The target is L-dopachrome isomerase from Agaricomycetidae.

Target sequence: MPLITLSTNVQLGVVETKSFVLDFSKFCSETIGKPEAEFSVDFTYNPYLTFGGTFEPAIRLNVISLWNTNPSNAEKWSRAFFKFFEAKLGVPINRGHMAFTDPGDAYIGYNGTTVAALVTAK

Starting minibinder sequence: NPEDDKPMTEANLQELLALLKEQMKGWDPEDAEEILEMAREVFKDGKYKVLNRLLRALREGDENGIKSGAFSLHLAYNEVMAARAAQ

Predicted starting complex, target first:
């Protein structure tokens, strides 16, 4: 059940944006190793995004993933995501930050309740 | 994991149900039975990948994998029920 938020100052056309987000959703599923049906991907074009104080091409990524966020996976995921953004958006691998977080299943809502309520003894 | 794509046998289903029962010792009995029912219905619909993943996590004692598999089971069950309602 990953929540993915991506913003970039790289502008794509309308059709290209939809294609990119759908490709990115599939890539997220493959990279994180969970079914795509469990993902939400929130993409924002933000022309005011800076990195290092400039408007040169950049990204900002937040990945919330339960139960499999750890230092080893975060390092592996970071490498895969930067490669993907370089290939798809032309963003250099040194122009962005990524955050990988497991907030605990008690603090993610789904199906009118929390994930913990669905998968843990009550 | 490519092993997860294999069809689940009836024997594997019975092992899964037994391991789930043990995992849910101490749960409210109605909640536990609901999970077992979800697994049976997902099996009947042939959605073996989620069941094989959960079985492997249970065999290995992988608590995070068990939670992940249980969540995936809820989603698979909802898909099965939605598909049946659309008929």
């Amino acid at each position: 059940m990953p929540l993915i938020t991506l913003s970039t100052n790289v502008q794509l056309g309308v059709v290209e944006t939809k294609s990119f987000v759908l490709d990115f959703s599939k890539f997220c599923s493959e990279t994180i190793g969970k079914p795509e049906a469990e993902f939400s991907v929130d993409f924002t074009y933000n022309p005011y995004l800076t990195f290092g104080g400039t408007f040169e091409p950049a990204i900002r990524l937040n990945v919330i993933s339960l139960w499999n966020t750890n230092p080893s996976n975060a390092e592996k995921w970071s490498r895969a995501f930067f490669k993907f953004f370089e290939a798809k958006l032309g963003v250099p691998i040194n122009r962005g930050h990524m955050a990988f977080t497991d907030p605990g299943d008690a603090y993610i809502g789904y199906n009118g309740t929390t994930v913990a309520a669905l998968v843990t003894a009550k | 994991n490519p092993e997860d794509d294999k069809p689940m046998t009836e024997a594997n289903l019975q092992e899964l149900l037994a391991l789930l029962k043990e995992q849910m010792k101490g749960w409210d009995p109605e909640d536990a039975e609901e999970i077992l029912e979800m697994a049976r219905e997902v099996f009947k619909d042939g959605k073996y990948k989620v069941l094989n993943r959960l079985l492997r996590a249970l065999r290995e004692g992988d608590e995070n994998g068990i939670k992940s598999g249980a969540f995936s089971l809820h989603l698979a069950y909802n898909e099965v029920m939605a598909a049946r309602a659309a008929q």

All structures and outcomes described here are computed predictions, and none has been tested experimentally.

## Round 1: L75V

The edit L75V, in binder helix 4, is predicted to be beneficial. Leu75 rests against target Glu38 and Tyr110; valine keeps these contacts and adds Ala37, while binder Asn78 gains a hydrogen bond to target Tyr110. The shorter, β-branched side chain may let the helix settle more closely. This variant becomes the current lead.

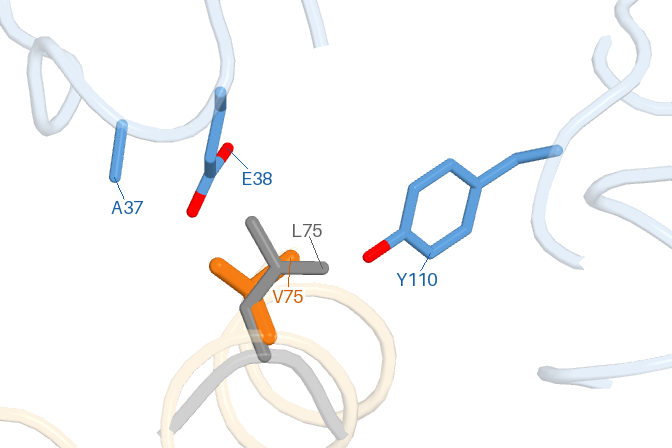
L75V with target Ala37, Glu38 and Tyr110, showing the old side chain in gray, the new in orange and target residues in blue. The close-ups each come from a single predicted structure, whose polar contacts are dashed; the description keeps to bonds found in a majority of the models.

## Round 2: D31Q

With D31Q, in helix 2, the modelled interaction gets stronger. Asp31 forms a salt bridge with target Lys122 in the starting design but has no persistent partner in the current lead. Gln31 lies against Lys122 and hydrogen-bonds to the target backbone at Ala117, Thr120 and Lys122, probably helped by its longer reach and an amide that can both donate and accept. The edit is kept.

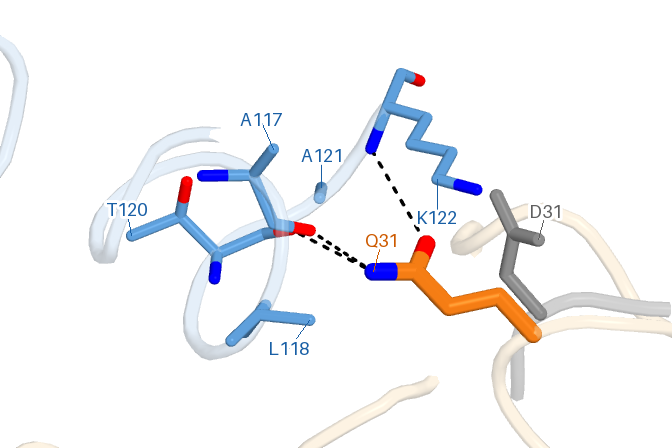
D31Q beside target Ala117, Leu118, Thr120, Ala121 and Lys122.

## Round 3: E79Q

E79Q, in helix 4, is predicted to be neutral. Glutamate and glutamine both only graze target Ala37, so the charge here seems to matter little. The current lead retains Glu79.

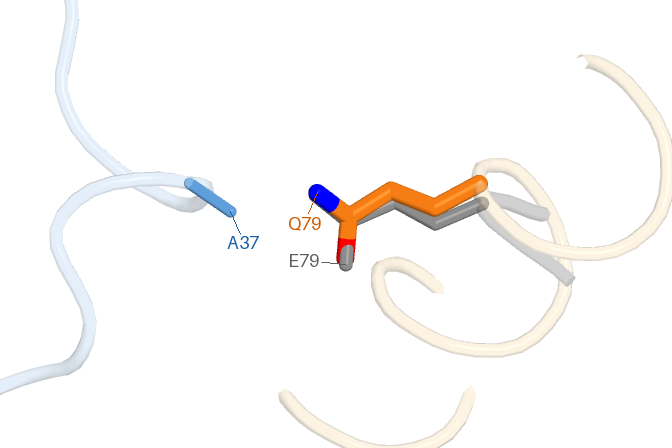
E79Q near target Ala37.

## Round 4: N64M

The N64M variant ranks about the same and is not adopted. Methionine preserves this helix 4 position's contact with target Trp67 but gives up the hydrogen bond to its backbone. Either that bond contributes little or nonpolar contact makes up for it.

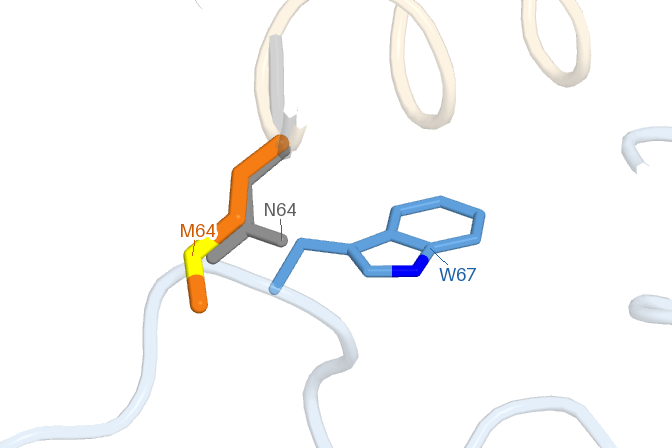
N64M beside target Trp67.

## Round 5: F71H

F71H, in helix 4, is computed to be highly unfavorable. Phe71 sits among target Met1, Glu38, Trp67, Tyr110 and Val115, a site that plausibly needs a larger, less polar ring than histidine offers. The variant cannot be placed reliably on the target, so its contacts are unknown. Phe71 stays.

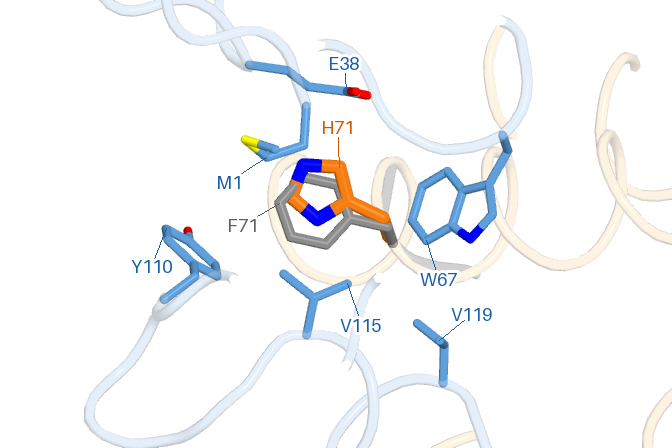
F71H laid onto the earlier design's pose, with target Met1, Glu38, Trp67, Tyr110, Val115 and Val119.

## Round 6: W27F

The loop variant W27F is expected to be a weaker binder. Trp27 spans target Val119, Thr120 and Ala121, whereas phenylalanine misses Val119. Binder Gln31 also loses its backbone hydrogen bonds to target Thr120 and Lys122 and its packing against Lys122, suggesting that the larger indole helps position the target's C-terminal tail. The edit is dropped.

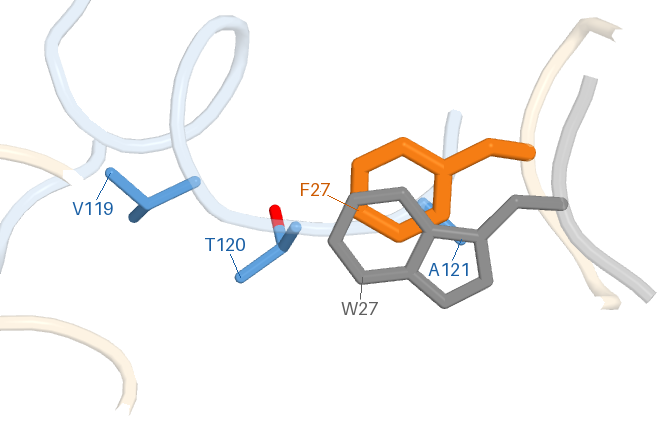
W27F with target Val119, Thr120 and Ala121.

## Round 7: D28P

D28P, in the same loop, ranks better and joins the current lead. Asp28 has no lasting contact with the target, and proline only brushes target Ala121 and Lys122. The contacts hardly explain the gain, though proline may stiffen the loop next to binder Trp27.

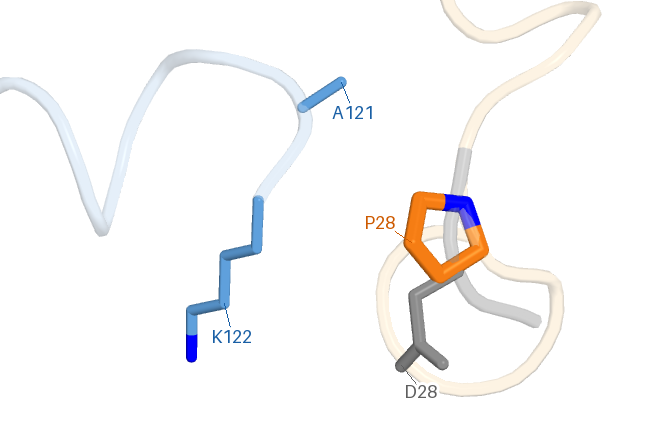
D28P near target Ala121 and Lys122.

## Round 8: K67Q

The modelled interaction gets much weaker with K67Q, in helix 4. Binder Lys67 lies along target Trp67 and Val119 and forms a salt bridge with Asp105. Glutamine still touches Trp67 and adds a hydrogen bond to it, but this apparently cannot replace the lost charge pair and Val119 contact. Lys67 is retained.

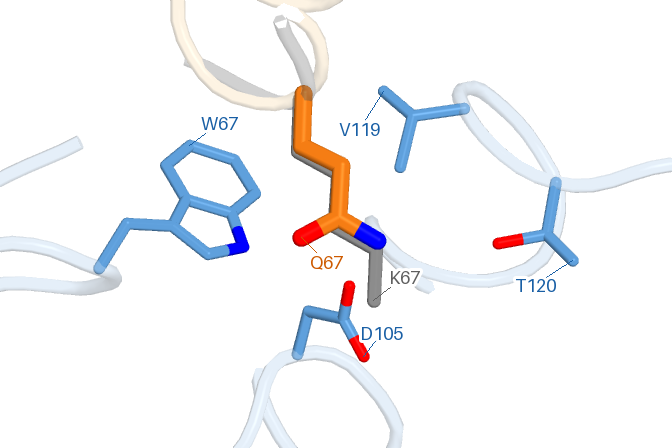
K67Q with target Trp67, Asp105, Val119 and Thr120.

## Round 9: S72R

S72R, also in helix 4, is predicted to be strongly deleterious and is set aside. Ser72 hydrogen-bonds to target Glu38. Arginine could in principle pair with that carboxylate, but no dependable bound arrangement emerges. It may be too bulky for the space serine occupies.

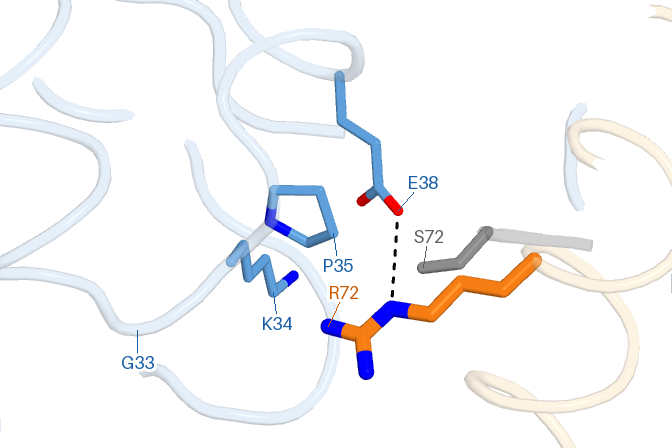
S72R with target Gly33, Lys34, Pro35 and Glu38.

## Round 10: K67F

K67F ranks far worse than the current lead. Phenylalanine maintains contact with target Trp67 and Val119 and also reaches Thr120, but it cannot pair with Asp105. Nonpolar packing therefore seems a poor substitute for the salt bridge, and the edit is discarded.

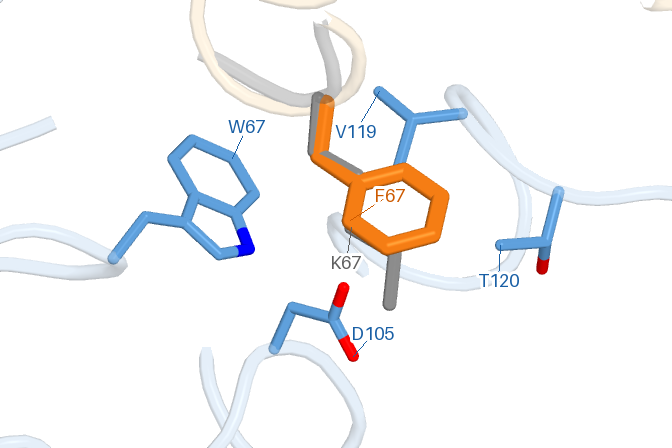
K67F among target Trp67, Asp105, Val119 and Thr120.

## Round 11: A70F

The helix 4 variant A70F is expected to be a stronger binder. Both alanine and phenylalanine touch target Val119, so the gain involves no new partner; the ring presumably covers more of the same hydrophobic side chain. Phe70 is carried forward.

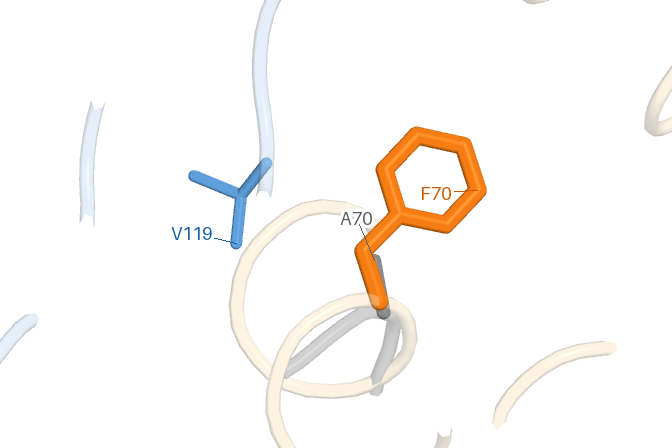
A70F beside target Val119.

## Round 12: S68D

S68D leaves the modelled interaction essentially unchanged. Like serine, aspartate at this helix 4 position rests on target Trp67. It gains a salt bridge with target Lys34 but also approaches the negatively charged Glu38, and attraction and repulsion may cancel. The current lead keeps Ser68.

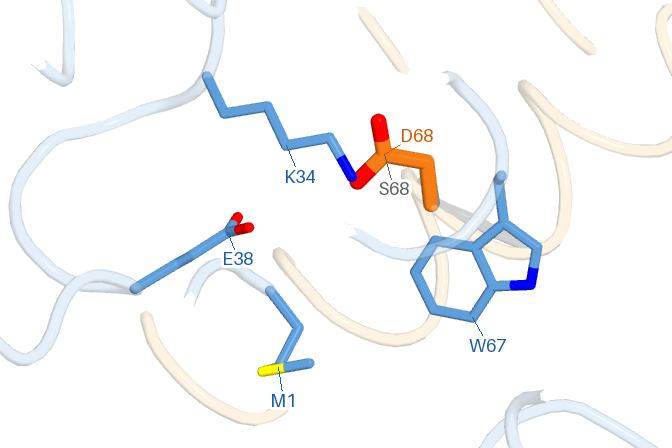
S68D with target Met1, Lys34, Glu38 and Trp67.

## Round 13: V75I

V75I is computed to be unfavorable. Isoleucine holds on to target Tyr110 but loses Ala37 and Glu38. Elsewhere, binder Trp27 parts from target Val119, and binder Asn78 loses a hydrogen bond to target Asn111. Since isoleucine is also β-branched, its extra bulk is the likelier cause, perhaps shifting the binder. Val75 remains.

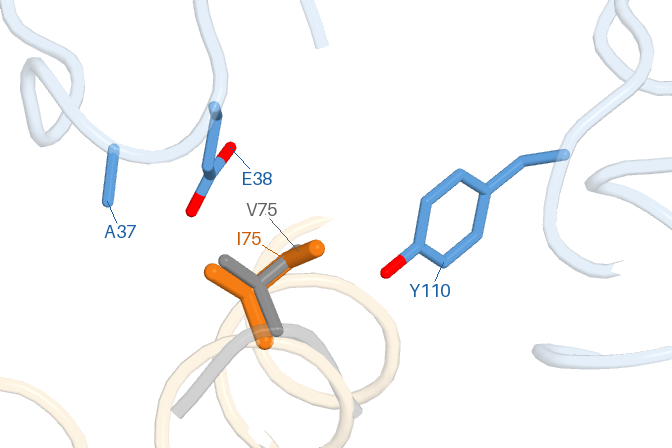
V75I with target Ala37, Glu38 and Tyr110.

## Round 14: W27F

Made on a lead that now includes Pro28 and Phe70, W27F again ranks worse and is not kept. The smaller ring touches target Thr120 and Ala121 but not Val119. Binder Gln31 loses nothing this time, which points to the missing Val119 contact as the common cause.

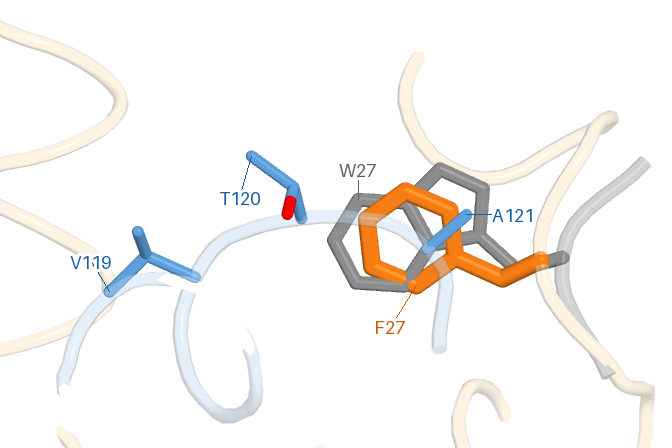
W27F alongside target Val119, Thr120 and Ala121.

## Round 15: V75A

With V75A, the modelled interaction gets weaker. Alanine no longer reaches target Ala37 or Glu38 and only skims Tyr110. Taken with leucine and isoleucine, this suggests a narrow size preference centered on valine, which stays in the current lead.

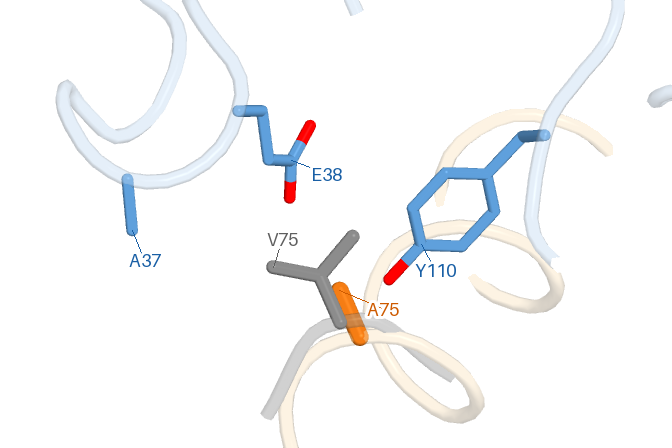
V75A near target Ala37, Glu38 and Tyr110.

## Round 16: K67W

The K67W variant is expected to be a much weaker binder and is rejected. The new tryptophan contacts the target's own Trp67 but neither Val119 nor Asp105, and binder Gln31 loses its hydrogen bond to the backbone of target Ala117. Besides removing the charge, the large ring may disturb the surrounding fit.

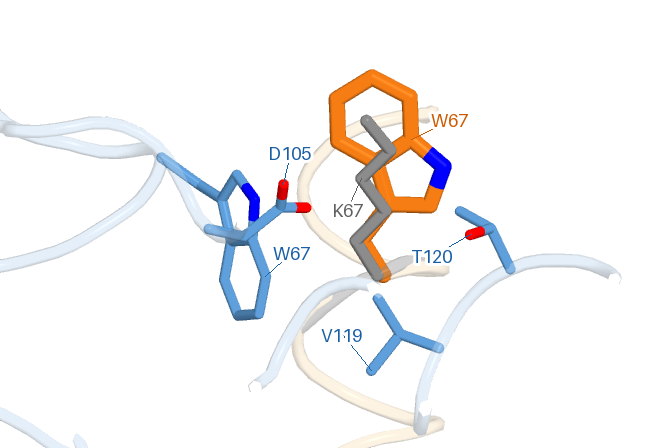
Binder edit K67W with target Trp67, Asp105, Val119 and Thr120.

## Round 17: K67A

K67A is predicted to be deleterious, and Lys67 stays. Alanine touches only target Trp67, giving up Val119 and the Asp105 salt bridge that every replacement here loses. The penalty is milder than with glutamine, phenylalanine or tryptophan, possibly because alanine adds no ill-fitting bulk.

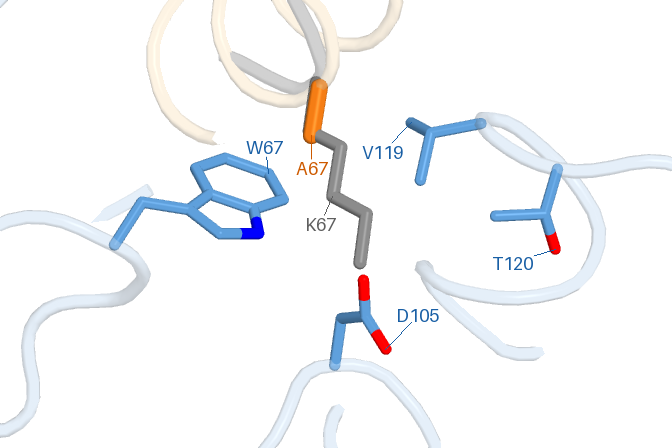
K67A beside target Trp67, Asp105, Val119 and Thr120.

## The final design and the target's preferences

The best design overall carries L75V+D31Q+D28P+A70F. It ranks far better than the start, and its interface is predicted with confidence.

Final sequence: NPEDDKPMTEANLQELLALLKEQMKGWPPEQAEEILEMAREVFKDGKYKVLNRLLRALREGDENGIKSGFFSLHVAYNEVMAARAAQ

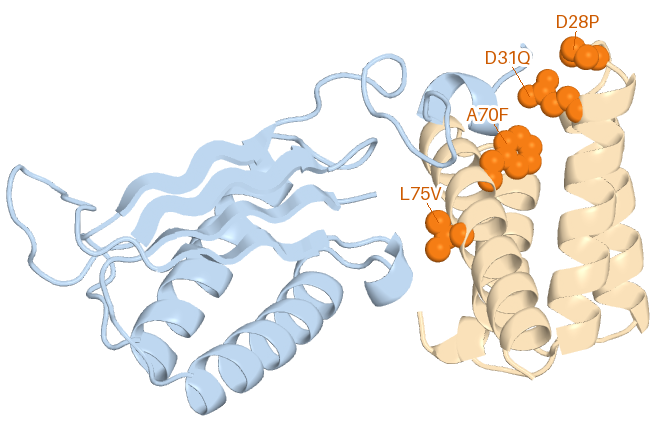
The whole final complex, with the target in pale blue, the binder in pale orange and the side chains of L75V+D31Q+D28P+A70F as orange spheres.

The predictions favor an interface carried mainly by binder helix 4. Position 71 calls for a nonpolar aromatic ring in the site lined by target Met1, Glu38, Trp67, Tyr110 and Val115. Position 67 does best with lysine, which combines packing on target Trp67 and Val119 with a positive charge for Asp105. A small hydrogen-bonding serine suits position 72, valine is the best size tried at 75, and phenylalanine is preferred to alanine at 70. Binder His74 and Asn78, and Arg53 in helix 3, also contact the target, although their importance is untested.

At the target's C-terminal end, the predictions favor a broad tryptophan ring at binder position 27, proline at 28, and glutamine at 31 to hydrogen-bond with the target backbone. They are indifferent to the edits tried at 64, 68 and 79. They argue against an uncharged residue at 67, histidine at 71, arginine at 72, a smaller ring at 27, and side chains either larger or smaller than valine at 75.